# Edits to a minibinder against a Hydra BTB/POZ protein

The target is the BTB/POZ domain-containing protein At4g08455-like from Hydra vulgaris.

Target sequence: MYDKPIDFSQQWLDSDTEIFVEDEALHVHKAVLILQSPVFKKMLCSEFKEKVDQRIALPGKTKASVVEMLKQIYPNPPKFNENSDIEPLLKLAREYQIDILTKKIEKELLRRPTNIDTLVLAQEFSLDKLAEKCISTISRNSFNTAKHHPKYKLLSSDNIVKISEAHINFLYTKFQINWS

Starting minibinder: MKKLSKEEKIAKFVSIFYETLLDIADDNGEDLEELEKKFGKRFIKALSGLAGVSLEKVNEIYEEEKKRVEK

This is the structural model for those sequences.
């Protein structure tokens, strides 16, 4: 029996704050927002707080993506699966400085196969542990074919050189090559 | 078949590294000289430590392989 998803469209559990996105109100709790996000803390602790209901507008965001972000920072967040749209969540986590969400996403991506596509994502969002794992995997398993990948050109020169350096280290250290 | 000398192994690794820089320069339009300034010293230092050979010797091999690869 599934629990119902949180319905942010109506007041619930004494919610005290409204997020306006796409001209709709999402009902949330200030404590949850400010605990997870220095950016939301700054937005909600403004100088005119005493005369204004706790309301913030997120222009340019979609309701769907903001709802998914909110689900992840509330207790009992849904688990990520293959269908989870990770990149919009990463963008929101970066913008609102929700470090725990960024770390959760990186942890999930570390569980998955690592390749050039993953490295491009890790590069864009500064996911250092994921990038290190991707570089190690590529350098060991696909060094000779990596440059033919359609997204190889999106990699920074630093990451491309790191792949080459890791490959050289792998060849020299692990195999102790003797040609006879 | 002969066992490769330490210097021949170093030359092979330098070839891999330098060809990587050439590919970056070709693909991204980046200046090869700037790439060498950015990455070359750390590579030479790391390879010297890995192989147990002086920085001077690794640098000598690097310059020789650079000429060979650009051919």
């Amino acid at each position: 029996m599934y629990d119902k998803p949180i319905d942010f469209s109506q007041q619930w559990l004494d919610s005290d704050t409204e997020i306006f996105v796409e001209d709709e109100a999402l009902h949330v709790h200030k404590a949850v927002l400010i605990l997870q996000s220095p950016v939301f803390k700054k937005m909600l602790c403004s100088e005119f707080k005493e005369k204004v209901d706790q309301r913030i507008a997120l222009p340019g965001k979609t309701k769907a993506s903001v709802v998914e972000m909110l689900k992840q920072i509330y207790p009992n967040p849904p688990k990520f699966n293959e269908n989870s749209d990770i990149e919009p969540l990463l963008k929101l986590a970066r913008e609102y400085q929700i470090d725990i969400l960024t770390k959760k996403i990186e942890k999930e991506l570390l569980r998955r196969p690592t390749n050039i596509d993953t490295l491009v994502l890790a590069q864009e969002f500064s996911l250092d542990k994921l990038a290190e794992k991707c570089i190690s995997t590529i350098s060991r398993n696909s060094f000779n074919t990596a440059k033919h990948h359609p997204k190889y050109k999106l990699l920074s020169s630093d990451n491309i050189v790191k792949i080459s350096e890791a490959h050289i280290n792998f060849l020299y250290t692990k195999f102790q090559i003797n040609w006879s | 078949m002969k066992k490769l000398s330490k210097e021949e192994k170093i030359a092979k690794f330098v070839s891999i590294f330098y060809e990587t820089l050439l590919d970056i320069a070709d693909d991204n339009g980046e200046d090869l000289e700037e790439l060498e300034k950015k990455f070359g010293k750390r590579f030479i230092k790391a390879l010297s430590g890995l192989a147990g050979v002086s920085l001077e010797k690794v640098n000598e091999i690097y310059e020789e392989e650079k000429k060979r690869v650009e051919k």

The site is a mostly helical stretch of the target, from Phe143 to Trp179; all residues numbered 71 or below here belong to the binder. On binder helix 1, Phe13 and Ile16 meet a hydrophobic surface around target Ile168, Thr20 hydrogen-bonds to Ser164, Asp23 pairs with Lys147, and Ile24 rests on Ser157 and Ile160. Helix 2 sets Phe39 against target Ser157, Asp158 and Val161, Arg42 against Asp158 and Glu165, Phe43 against Ile168, and Leu50 against Tyr172.

All structures and binding effects described here are computed, not measured.

## N28Q

Predicted affinity rises with N28Q. On binder helix 1, Asn28 only grazes target Lys153 and Leu155, whereas Gln28 hydrogen-bonds to the Leu155 backbone. The extra methylene probably lets the amide reach this target loop. Binder Phe13 also gains contact with Phe175. This mutant becomes the working design.

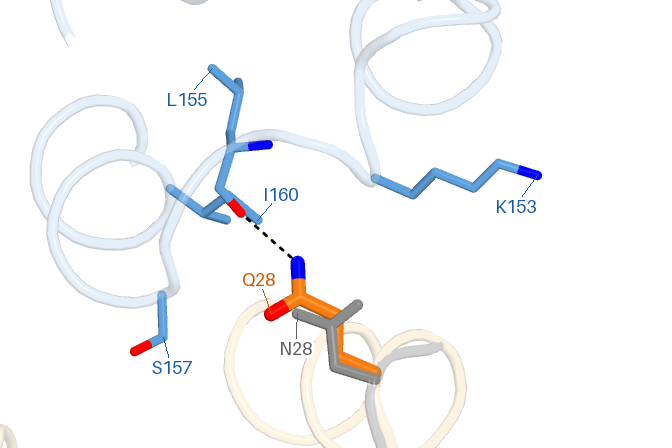
N28Q beside target Lys153, Leu155, Ser157 and Ile160, with the old side chain gray, the new one orange and target residues blue. These views use one predicted model apiece and draw its polar contacts as dashes; the text follows the consensus of the predictions, so the two can differ.

## F39W/R42A/L50I

F39W/R42A/L50I lowers predicted affinity sharply, and the mutant cannot be placed reliably on the target. These helix 2 edits enlarge the ring facing target Val161, remove the salt bridge to Glu165 and reshape the side chain on Tyr172. Their separate effects are unknown, and none is kept.

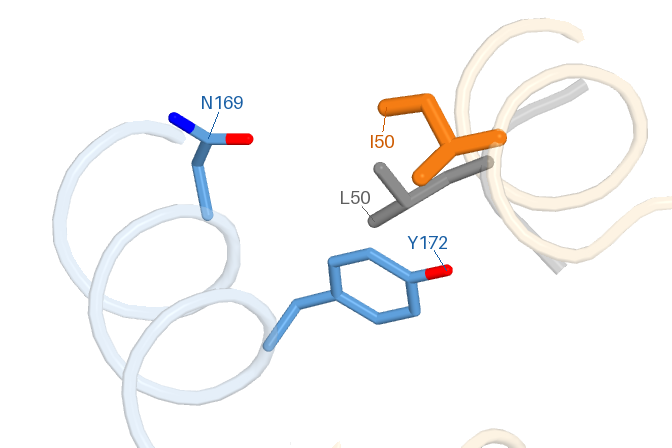
L50I near target Asn169 and Tyr172, with the mutant laid onto the earlier design's pose.

## K38L

With K38L, predicted affinity falls steeply. Lys38, on helix 2, only brushes target Ser157, yet the mutant has no dependable binding pose. So faint a contact does not explain the loss, although a positive charge may be useful near target Asp158. Lys38 stays.

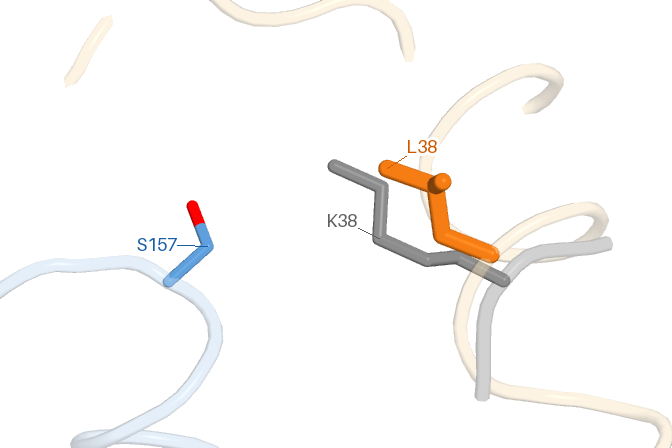
K38L beside target Ser157.

## F39L/L47I/N59D

A large fall in predicted affinity follows F39L/L47I/N59D, and the pose becomes uncertain. Neither Leu47 on helix 2 nor Asn59 on helix 3 steadily touches the target. Losing the Phe39 ring is therefore a plausible cause, but the other edits could disturb the binder's fold. The working design is unchanged.

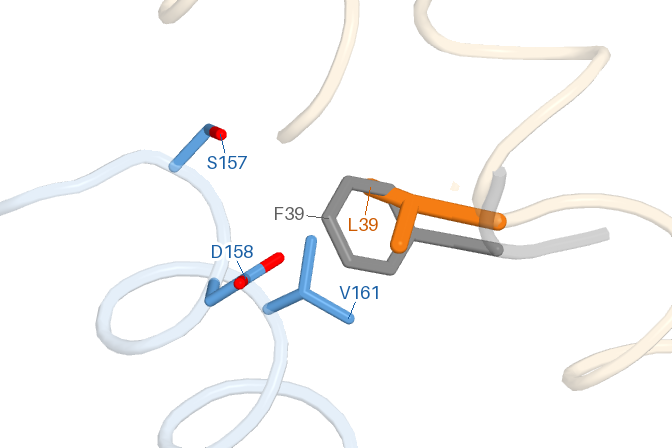
F39L with target Ser157, Asp158 and Val161.

## F39H

F39H alone greatly reduces predicted affinity and is discarded. Phe39 lies across target Ser157, Asp158 and Val161, while the histidine mutant settles into no clear position. Histidine is aromatic but smaller and more polar, which suggests that a ring alone is insufficient here.

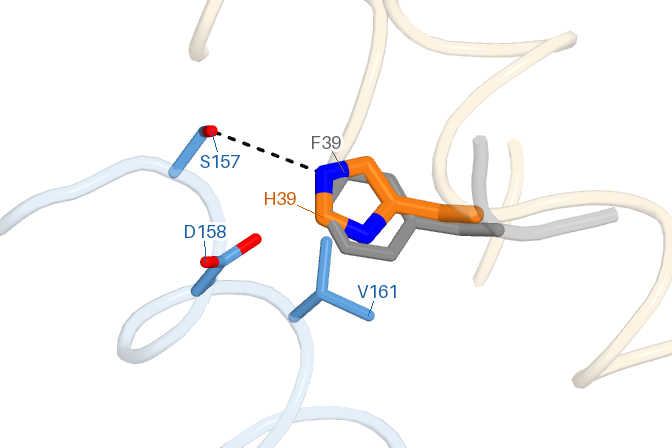
F39H beside target Ser157, Asp158 and Val161.

## L35Q

Predicted affinity drops markedly with L35Q. Leu35, on helix 2, hardly reaches target Ser157, and the mutant yields no reliable complex, so direct contacts offer little explanation. The leucine, which is retained, may support packing between the binder's helices in a way that a polar amide cannot.

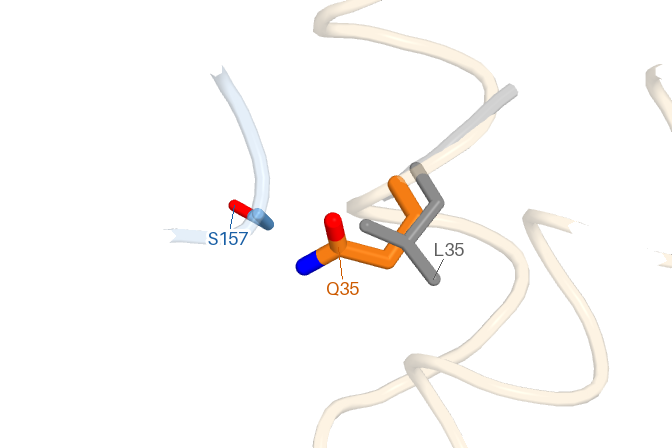
L35Q near target Ser157.

## Q28L

Q28L leaves predicted affinity about level. Leucine cannot make the Gln28 side-chain hydrogen bond to the target Leu155 backbone, and instead sits against Tyr152 and Ile160. Elsewhere, binder Lys9 loses contact with Phe175. Hydrophobic packing apparently compensates, so this position seems able to engage the target through either chemistry. The working design keeps Gln28.

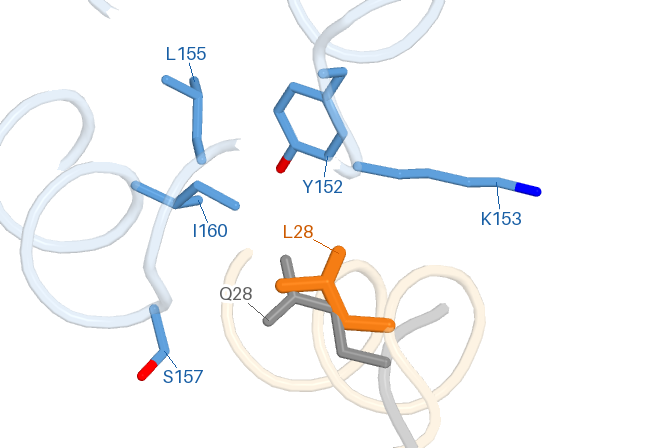
Q28L among target Tyr152, Lys153, Leu155, Ser157 and Ile160.

## R42L

R42L causes a steep fall in predicted affinity. Arg42 forms a salt bridge with target Glu165, which leucine cannot reproduce, and no trustworthy pose remains. This acidic part of the target seems to need a positive partner, and the arginine stays.

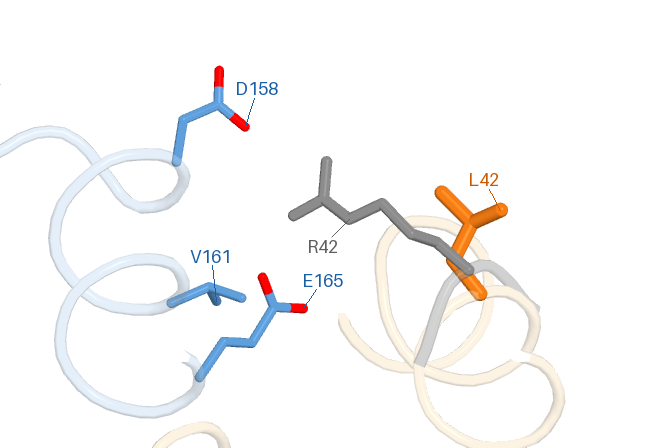
R42L with target Asp158, Val161 and Glu165.

## F39N

Predicted affinity falls far below that of the working design with F39N. Asn39 still touches target Val161 but gives up Ser157 and Asp158. New contacts appear elsewhere: binder Phe17 meets Glu165, Glu30 hydrogen-bonds to Ser157, and Lys38 forms a salt bridge with Asp158. They apparently cannot make up for the broad nonpolar ring, and the edit is dropped.

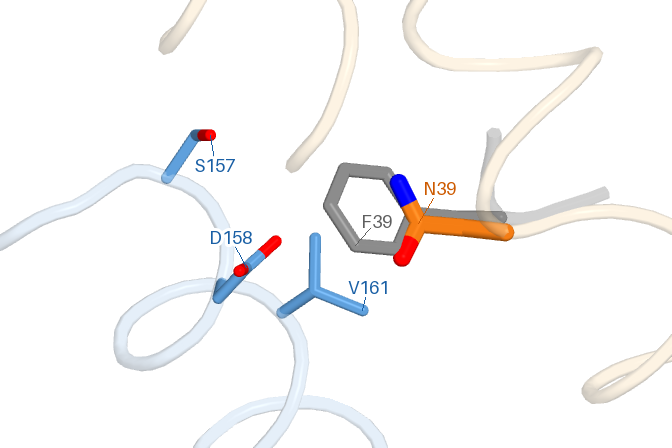
F39N facing target Ser157, Asp158 and Val161.

## F39S

F39S also lowers predicted affinity heavily, leaving the binding mode undefined. Serine is probably too small and polar to cover the target surface from Ser157 to Val161. Together with the histidine and asparagine mutants, this points to a need for hydrophobic bulk, and Phe39 remains.

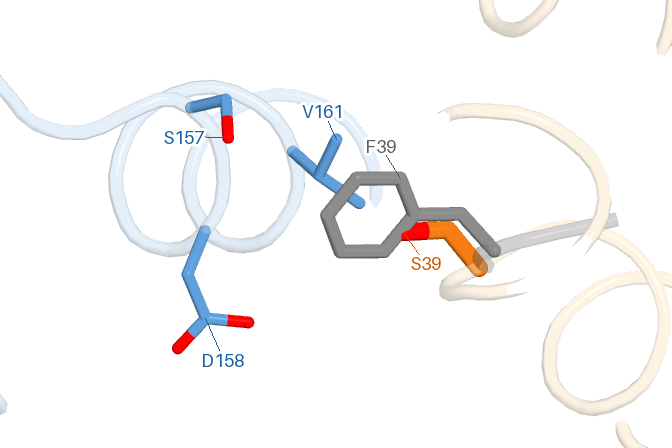
F39S near target Ser157, Asp158 and Val161.

## F17W/L35V/F39D

For F17W/L35V/F39D, predicted affinity falls sharply and no credible pose emerges. Phe17, on helix 1, only skims target Val161, Ser164 and Ile168, as Leu35 does Ser157. Asp39 would replace the ring with a negative charge near target Asp158, a likely penalty that this mutant does not isolate. The edits are set aside.

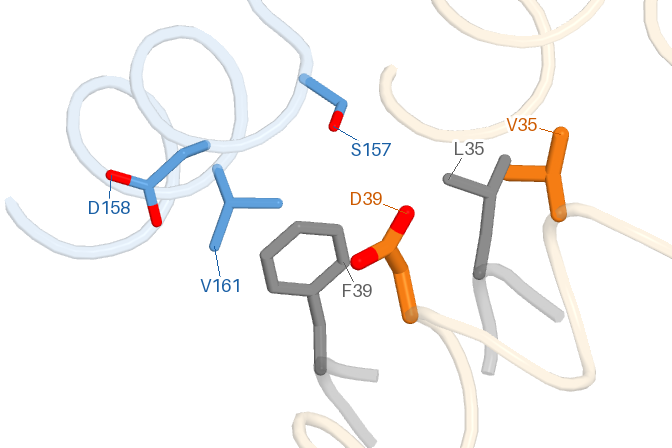
F39D and L35V with target Ser157, Asp158 and Val161.

## K9M

K9M raises predicted affinity. On helix 1, both Lys9 and Met9 lie against target Phe175 and Trp179, so the chemistry changes while the partners stay the same. A flexible, uncharged thioether plausibly suits these aromatic rings better than lysine does. Binder Lys6 also picks up contact with Trp179. Met9 joins Gln28 in the working design.

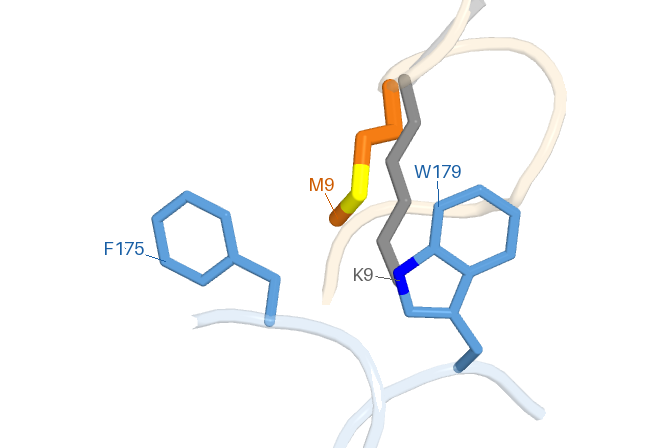
K9M beside target Phe175 and Trp179.

## F13I/T20D/A51D

Predicted affinity declines steeply with F13I/T20D/A51D, and the mutant's placement is unresolved. The edits remove the ring that covers target Ile168, Leu171 and Tyr172, and put a charge where Thr20 hydrogen-bonds to Ser164. Another charge replaces Ala51, which has no stable target contact. Lost packing and buried carboxylates could both contribute. None of the edits is adopted.

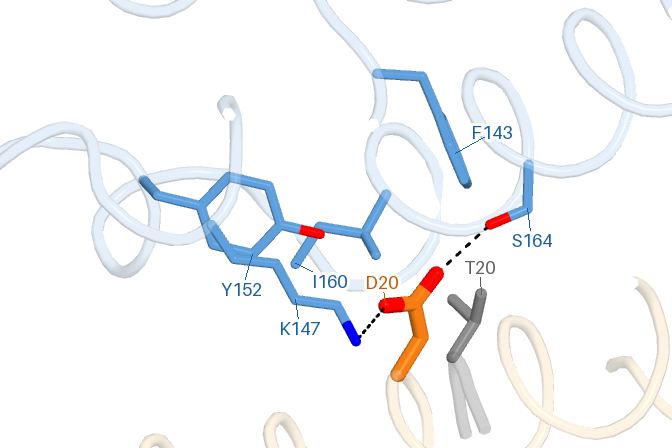
T20D among target Phe143, Lys147, Tyr152, Ile160 and Ser164.

## L21F/D23P/L50Q

L21F/D23P/L50Q brings a large drop in predicted affinity, with no well-defined complex. Pro23 removes the salt bridge to target Lys147 and may distort helix 1. Phe21 adds bulk where leucine lightly touches Val161, and Gln50 replaces a nonpolar partner of Tyr172. Any of these could be responsible, and the working design stands.

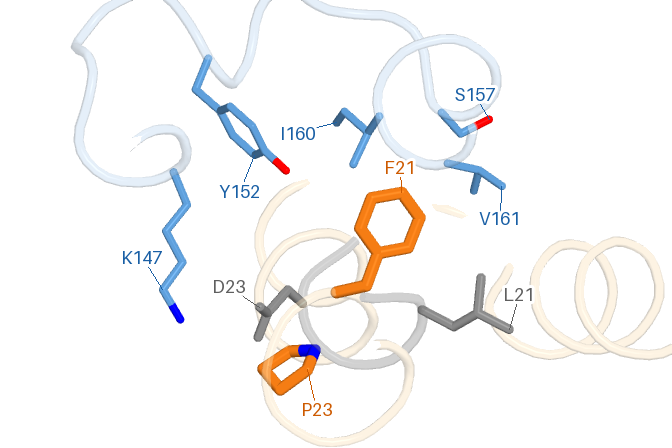
L21F and D23P near target Lys147, Tyr152 and Val161, with the mutant laid onto the earlier design's pose.

## M1S/D27I/A51V

With M1S/D27I/A51V, predicted affinity rises. None of the replaced residues steadily contacts the target in the working design. Ile27 on helix 1 now rests against target Tyr152 and Lys153, and Val51 on helix 2 reaches Tyr172, while Ser1, in a loop, remains unengaged. Binder Gln28 adds hydrogen bonds to the Tyr152 and Lys153 backbone, Leu4 meets Phe175, and Lys6 leaves Trp179. Added hydrophobic packing is a reasonable explanation, although no edit can be credited alone. All are carried forward.

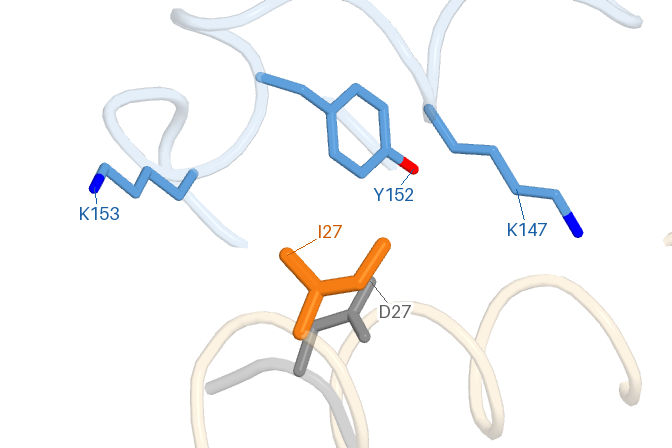
D27I beside target Lys147, Tyr152 and Lys153.

## Final design: M1S/K9M/D27I/N28Q/A51V

The best design combines the retained edits, and its predicted affinity is far above that of the starting minibinder.

Final sequence: SKKLSKEEMIAKFVSIFYETLLDIADIQGEDLEELEKKFGKRFIKALSGLVGVSLEKVNEIYEEEKKRVEK

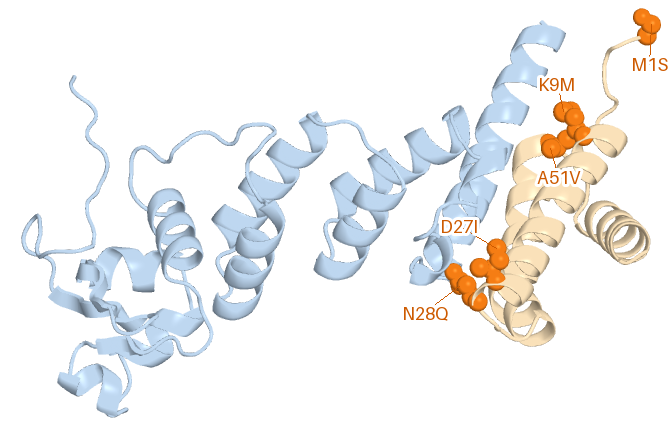
The whole final complex, with the target pale blue, the binder pale orange and side chains that differ from the start as orange spheres.

On binder helix 2, the predictions favor phenylalanine at position 39 against target Val161 and arginine at 42 opposite Glu165. They also favor keeping Leu35 and Lys38, the latter pairing with target Asp158 in the final model. On helix 1, they favor methionine at 9 against target Phe175 and Trp179, and either a hydrogen-bonding glutamine or a packing leucine at 28.

Support for Ile27 and Val51 beside the target's tyrosines, and for keeping Phe13, Thr20, Asp23 and Leu50, comes only from combined edits. Ile16, Ile24 and Phe43 supply further hydrophobic contacts but are untested.

The predictions disfavor smaller polar residues at 39, glutamine at 35, and leucine in place of the positive charges at 38 or 42. Less certainly, they argue against aspartate at 20 or 51 and proline within helix 1.